# Mutating a helical minibinder against a signal peptide-containing protein

Target, a signal peptide-containing protein (possibly one domain of it): MRFIFLFISAISIQCYAASEAMELHYCETVKKAASGVMDARQHEVPAKELHDIANHLEEQQAKKLYQELIKSAYSSKLFEDPLIKSKAVENFQTTWHEQCLAKELAKNI

Starting binder, 85 residues: EEEEEEEEEEEEERREKEERRMFSLLSFYNAIFQNIAMSYGEKGKPAEYKFLEAFKKAGGNPEKLKEAMDNFNEEIEEIKKEEEQ

Predicted starting complex, target first:
């Protein structure tokens, strides 16, 4: 009986792994979204153009994510050196990725 | 001679900045709609592919880009209706 529950738990672990893979996939999506938004910021795409696109979204989770990303990125400094622009993009996406992972792990506790 | 070369270099730099800006904007368009479509798994792939094709044909035309976004939203709404059943 207990060993059978361990096999059922292994199936549940696979479902958990699939759920965790979905959460990792989502946080990879957040990371890529953050990269794109800061890249647009550092290359002087007007914030209005990104907001117009985000406001056109009907998916509320994505809409909220992009609105928050745009607000955050466009509060950041615009750098002149291309290497510093690239570092700003990398740092921004890493920050948002780590925050996403931390939030998703907290939900599972 | 030197002034002509400086003007040509300045115009090329301006053109390169504008191309980079457009590339960043277009990349943002592609990423945002691709990410949404992927959240629907295999059901989202037709919408993603249709958007990418429409985006390429739009060639930066704002009216065609808006139409592509509207059509994508309609495709996603159809997927939502099917999932509710």
């Amino acid at each position: 009986m207990r060993f059978i529950f361990l096999f059922i738990s292994a199936i549940s672990i696979q479902c958990y792994a699939a759920s965790e893979a979905m959460e990792l996939h989502y946080c990879e999506t957040v990371k890529k979204a953050a990269s794109g938004v800061m890249d647009a910021r550092q290359h002087e795409v007007p914030a209005k153009e990104l907001h117009d696109i985000a406001n056109h979204l009907e998916e509320q989770q994505a809409k909220k994510l992009y609105q928050e990303l745009i607000k955050s990125a466009y509060s950041s400094k615009l750098f002149e050196d291309p290497l510093i622009k690239s570092k700003a993009v990398e740092n921004f996406q890493t920050t948002w990725h780590e925050q996403c992972l931390a939030k998703e792990l907290a939900k599972n506790i | 001679e030197e002034e002509e070369e400086e003007e040509e270099e300045e115009e090329e730099e301006r053109r390169e900045k504008e191309e980079r800006r457009m590339f960043s904007l277009l990349s943002f368009y592609n990423a945002i709609f691709q990410n949404i479509a992927m959240s629907y798994g295999e059901k989202g792939k037709p919408a993603e592919y249709k958007f990418l094709e429409a985006f390429k044909k739009a060639g930066g035309n704002p009216e065609k880009l808006k139409e592509a976004m509207d059509n994508f939203n309609e495709e996603i709404e159809e997927i939502k209706k099917e999932e509710e059943q």

In the starting model, the binder's first helix lay across a hydrophobic target patch formed by V37, L50, I53, L57 and Y66, while its third helix met target H56, E58 and E59. All structures and effects on binding reported here came from computation, not experiment. Each round mutated the current lead, initially the starting binder.

## Round 1: R21Y+L25F+F28Y

Binder R21 touched target E44 and V45, L25 touched V45 and E49, and F28 lay against V37, L50, I53 and Y66. Relative to the current lead, the triple mutant was predicted to bind far worse. No reliable pose emerged, leaving the cause unresolved.

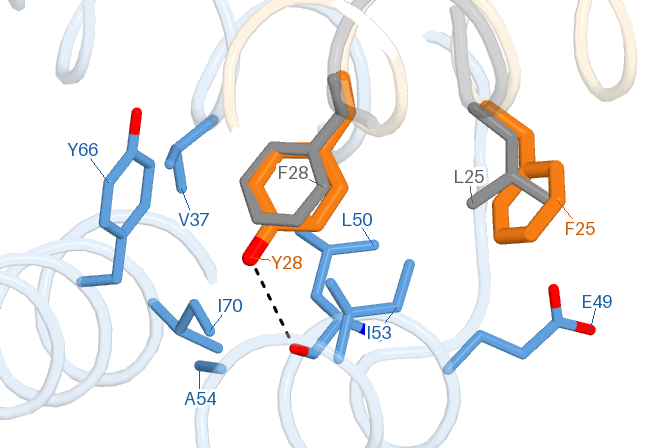
F28Y and L25F near target E49, L50, I53 and Y66, with old side chains gray, new ones orange and target residues blue. The close-ups each come from a single predicted structure, whose polar contacts are dashed; some don't hold up in repeat predictions, and the text doesn't count them.

## Round 2: L25M+E77D

Binder L25 rested on target V45 and E49, and E77 sat near the like-charged target E58. Carrying both mutations, the binder was predicted to bind far worse than the current lead. It could not be placed with confidence, so contacts offered no explanation.

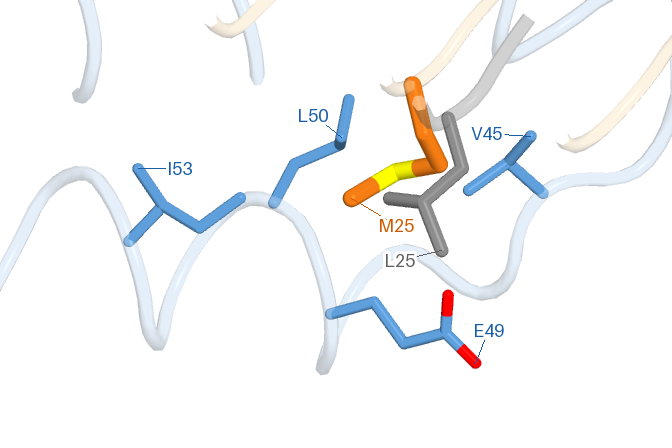
L25M beside target V45, E49, L50 and I53.

## Round 3: F28Y+Q34T+N73Q

Binder F28 occupied the hydrophobic patch, Q34 had no stable contact, and N73 touched target E58 and hydrogen-bonded to the H56 backbone. The combination appeared favorable to predicted binding and became the current lead.

Y28 kept the ring's packing and added a hydrogen bond to the target L50 backbone. The longer Q73 bonded to the backbones of both H56 and E58 and reached L57, while T34 remained free. Either new bond may have helped, though neither was tested alone.

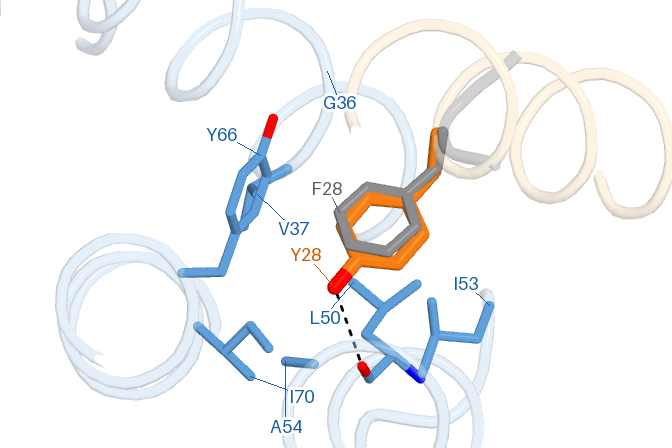
F28Y among target V37, L50, I53 and Y66.

## Round 4: R20I+I32R+E77I

Binder R20 hydrogen-bonded to target H43, I32 contacted L57 and Y66, and E77 lay near E58. With these mutations introduced, modelled binding weakened sharply, and no dependable pose was found. Forcing arginine's charge into the hydrophobic patch was a plausible but unisolated cause.

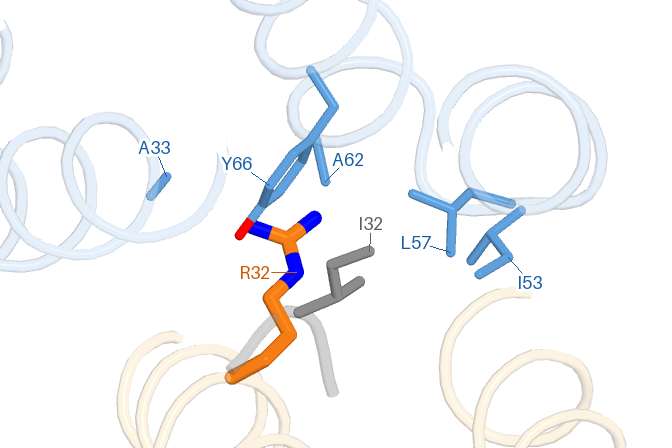
I32R, overlaid on the earlier pose, near target I53, L57 and Y66.

## Round 5: A31S+N35M

Binder A31 grazed target Y66, and N35 rested on T29. The binder bearing both mutations was predicted to stick better than the current lead, and replaced it.

The pose shifted: S31 hydrogen-bonded to target Y66, and M35 spread over T29, V30, A62 and L65, while binder L25 lost its contacts. A small hydroxyl suits a tyrosine partner and flexible methionine suits a nonpolar hollow, so both may have contributed.

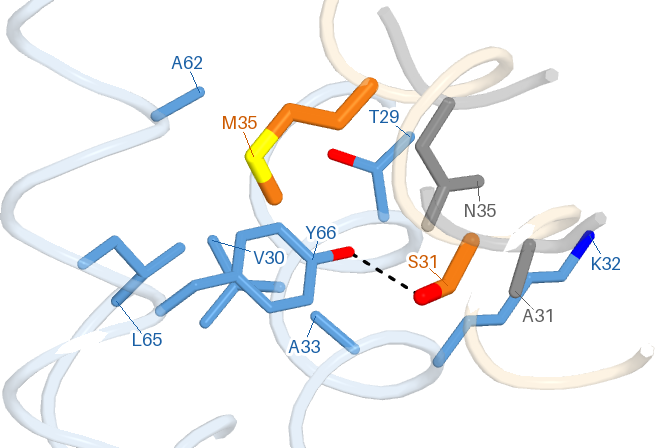
N35M and A31S with target T29, V30, A62, L65 and Y66.

## Round 6: I36L

Binder I36 lay against target E59 and A62. Relative to the current lead, the I36L mutant was predicted to bind better, and it was carried forward.

L36 only brushed target L57, E59 and A62, but binder I32 regained contact with target I53, and T34 hydrogen-bonded to target K32. Leucine, which favors helices more than isoleucine does, may have let its neighbors settle.

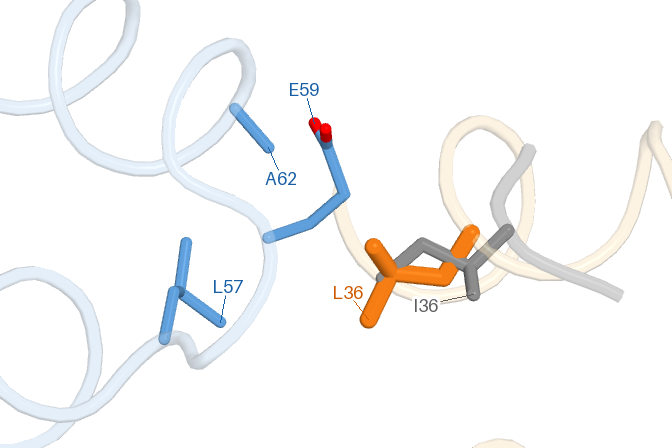
I36L near target L57, E59 and A62, with the old binder overlaid on the new pose.

## Round 7: E5S

Binder E5, early in the first helix, had no lasting target contact. Carrying E5S, the binder was computed to bind far worse than the current lead. S5 was equally detached. Binder M35 lost target A62 and L65, but the contacts did not explain how so remote a change acted.

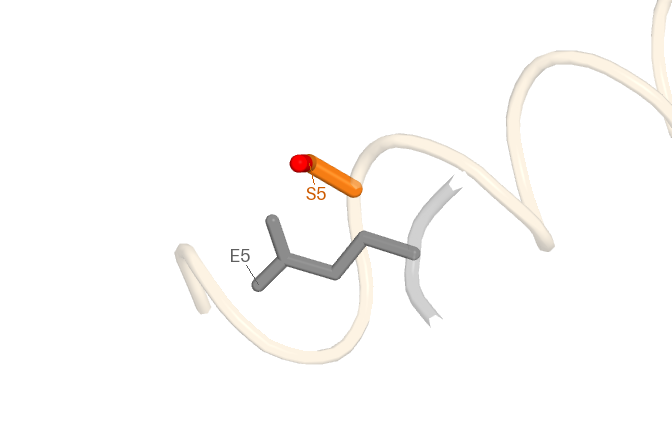
E5S, with no target residue close enough to draw.

## Round 8: M38A

Binder M38 leaned on target Y26. In the current lead, M38A appeared strongly unfavorable to predicted binding. Alanine only skimmed target T29, suggesting that a long nonpolar side chain was needed to reach the aromatic ring.

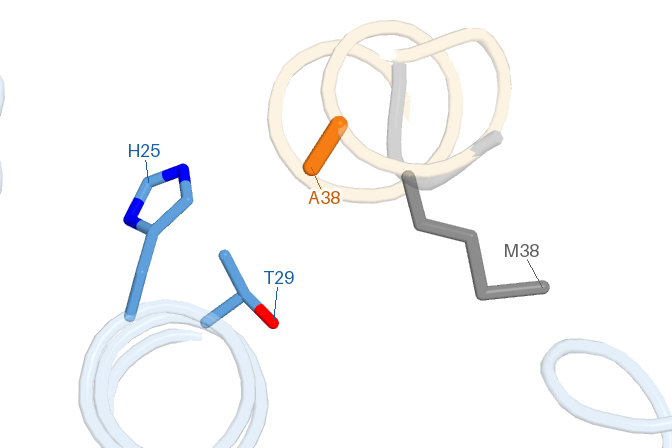
M38A near target H25 and T29, with the old binder overlaid on the new pose.

## Round 9: Y49V+K64A+D70L

Binder Y49 and K64 made no steady target contact, and D70 grazed target I53. With all three replaced, expected binding fell steeply. L70 packed against target I53 and H56, but binder Q73 lost its bond to the E58 backbone. Shrinking Y49 might also have disturbed the binder's fold.

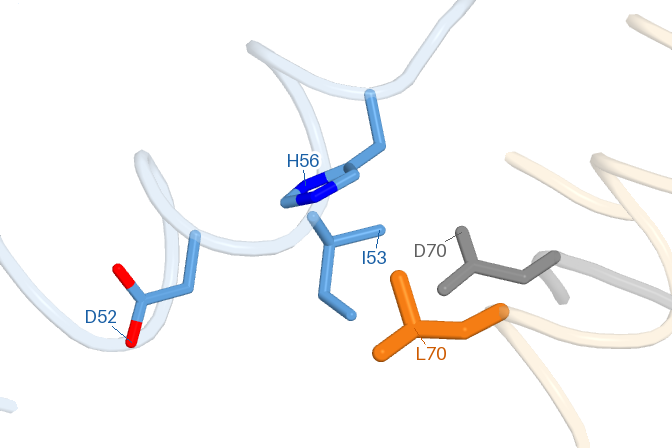
D70L beside target D52, I53 and H56.

## Round 10: S24A+N30D

Binder S24 hydrogen-bonded to target D39 and touched A40, while N30 brushed I11, Q14, C15 and K32. The double mutant was predicted to stick less well than the current lead. D30 formed a salt bridge with target K32, which apparently did not offset losing the serine's hydrogen bond.

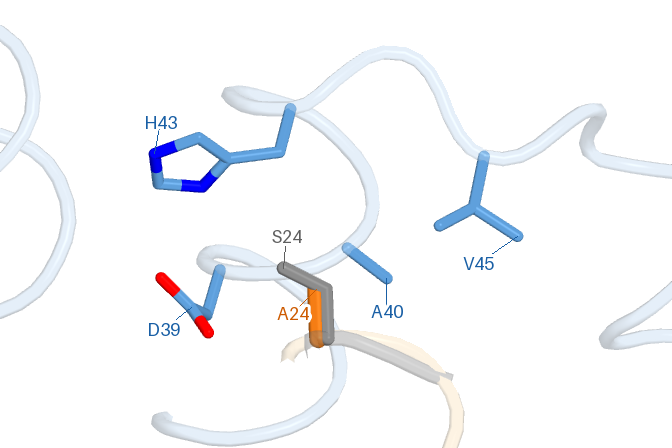
S24A near target D39, A40 and H43.

## Round 11: K66L

Binder K66, on the third helix, lay along target D52 and H56. Relative to the current lead, the K66L mutant was expected to bind far worse. Leucine held neither contact, and binder T34 and M35 also lost partners. Lysine's reach and positive charge likely suited this polar, acidic edge better.

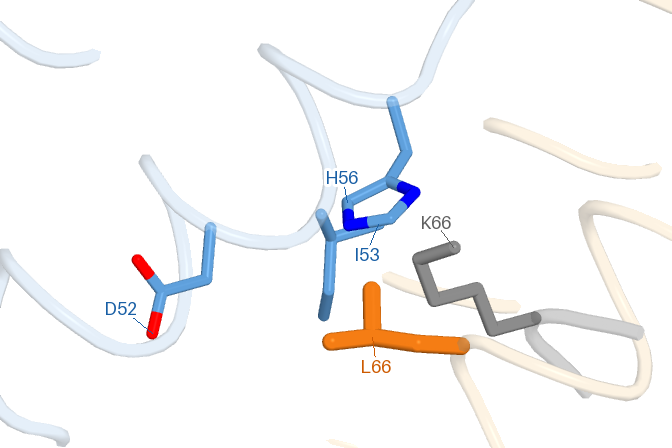
K66L beside target D52, I53 and H56.

## Round 12: R21S+Y28F+Y49W

Binder R21 spanned target H43, E44 and V45, Y28 bonded to the L50 backbone, and Y49 had no stable contact. Carrying these mutations, the binder was predicted to bind far worse than the current lead.

S21 hydrogen-bonded to the target H43 backbone but gave up arginine's packing. F28 kept its packing without the hydrogen bond, and W49 stayed off the target. Their effects could not be separated.

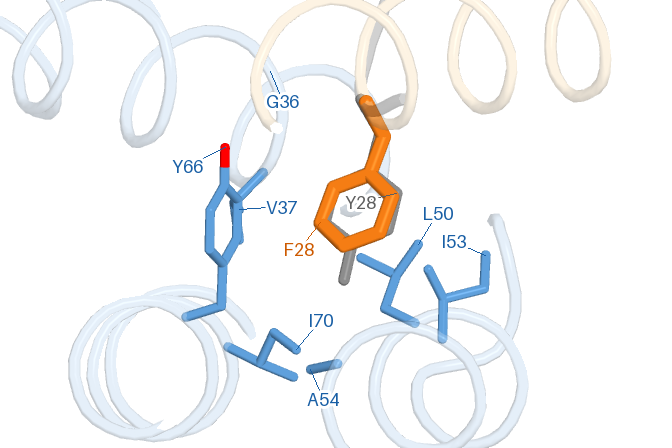
Y28F among target V37, L50, I53 and Y66.

## Round 13: N30D+K64A

Binder N30 lightly touched target K32 and its surroundings, whereas K64 had no steady partner. The pair appeared inconsequential for predicted binding and was not retained. D30 again bridged to target K32, and A64 remained free. The cost of stripping water from the charges may have cancelled the bridge's benefit.

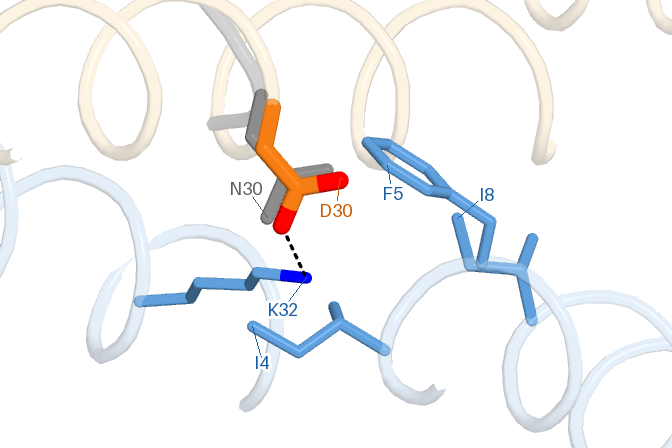
N30D near target I8 and K32, with the old binder overlaid on the new pose.

## Round 14: S24A

Binder S24 offered its hydroxyl to target D39. When S24A was introduced alone, modelled binding weakened greatly. Alanine still touched D39 and A40, which pointed to the missing hydrogen bond and suggested that S24A had also driven the milder loss in round 10.

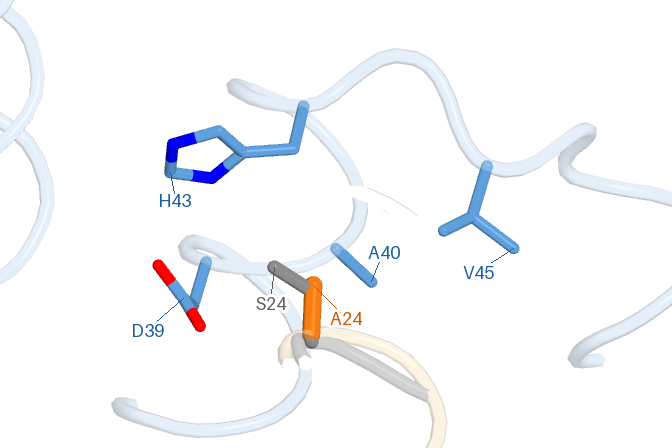
S24A with target D39, A40 and V45.

## Round 15: S27N

Binder S27 had no persistent target contact. The binder bearing S27N was expected to stick less well than the current lead. N27 gained a hydrogen bond to target D39, but binder I32 lost target I53, T34 its bond to K32, and M35 its contact with A62. The larger residue may have nudged the helix out of place.

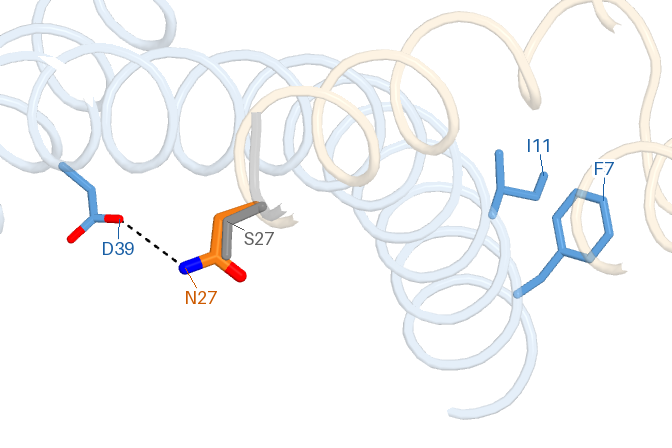
S27N near target F7, I11 and D39.

## Round 16: F23Q+F55Y+E77D

Binder F23 had no steady contact, F55 rested on target I11, and E77 neighbored target E58. Relative to the current lead, this variant was predicted to bind far worse. The pose shifted, Q23 stayed free, Y55 left I11, and D77 preserved the like-charge pairing. Binder Q73 also lost two contacts, so no single cause stood out.

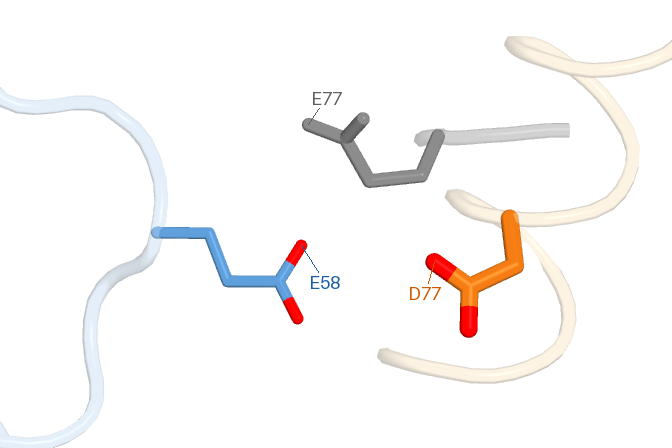
E77D beside target E58.

## Round 17: L26D+K66L

Binder L26 touched target F7, and K66 touched D52 and H56. Carrying both mutations, the binder was computed to bind worse than the current lead. D26 left F7, as might be expected of a charge facing a nonpolar ring, and L66 kept only H56. Why the loss was milder than for K66L alone was unclear.

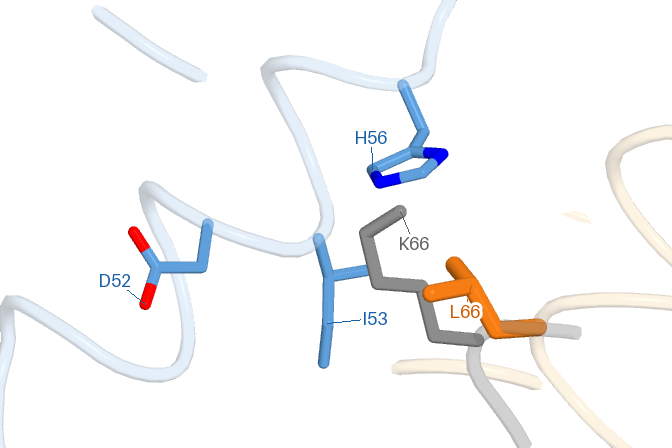
K66L near target D52 and H56.

## Round 18: S24A+K66L

Binder S24 bonded to target D39, and K66 covered D52 and H56. Together, the mutations appeared strongly unfavorable to predicted binding. In a shifted pose, A24 lacked the hydrogen bond and L66 only grazed H56, consistent with the losses seen for each alone.

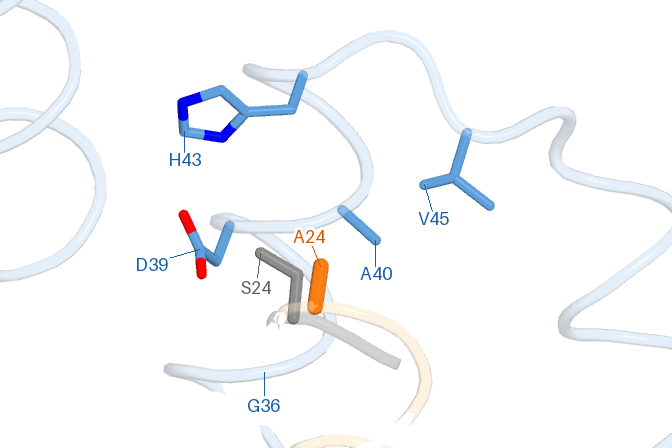
S24A near target G36, D39 and A40.

## Round 19: E19A+R21Y+E48N

Binder E19 brushed target M1, R21 covered H43, E44 and V45, and E48 had no stable contact. With these mutations introduced, predicted binding dropped sharply. No trustworthy pose emerged, as in round 1. Both variants contained R21Y, making it a suspect, although it was never isolated.

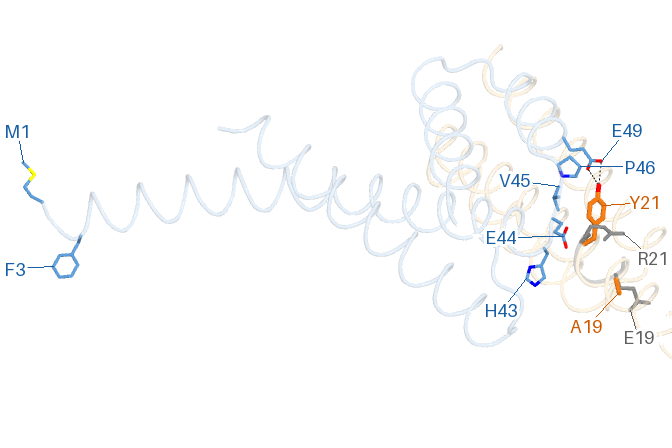
R21Y and E19A near target M1, H43, E44 and V45.

## The final design and what the target favors

The best design was the lead from round 6, carrying F28Y+A31S+Q34T+N35M+I36L+N73Q. It was predicted to bind far better than the starting binder, with a confidently modelled interface.

Final binder: EEEEEEEEEEEEERREKEERRMFSLLSYYNSIFTMLAMSYGEKGKPAEYKFLEAFKKAGGNPEKLKEAMDNFQEEIEEIKKEEEQ

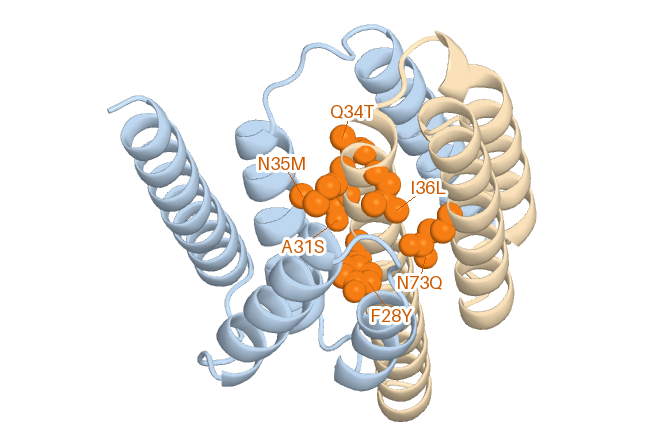
The final complex, with the target pale blue, the binder pale orange and side chains differing from the start as orange spheres.

The predictions favored a first helix with a nonpolar center. Binder Y28 and I32 covered the patch around target I53 and Y66, M35 filled the hollow by V30, A62 and L65, and M38 reached Y26. Leucine was preferred to isoleucine at binder position 36.

Around this center, the models favored small hydroxyls at binder positions 24 and 31, facing target D39 and Y66, and long polar residues at the edges: R21 over target H43 to V45, K66 by D52 and H56, and Q73 along the H56 and E58 backbone. Single mutations supported S24, L36, M38 and K66, whereas the other preferences rested on combinations.

The predictions argued against removing the binder's S24 hydroxyl, truncating M38, replacing K66 with leucine and, less certainly, placing charge at position 32 or tyrosine at 21. Added polar contacts from binder positions 27 and 30 brought no predicted gain, and even the remote E5 could not be assumed free to change.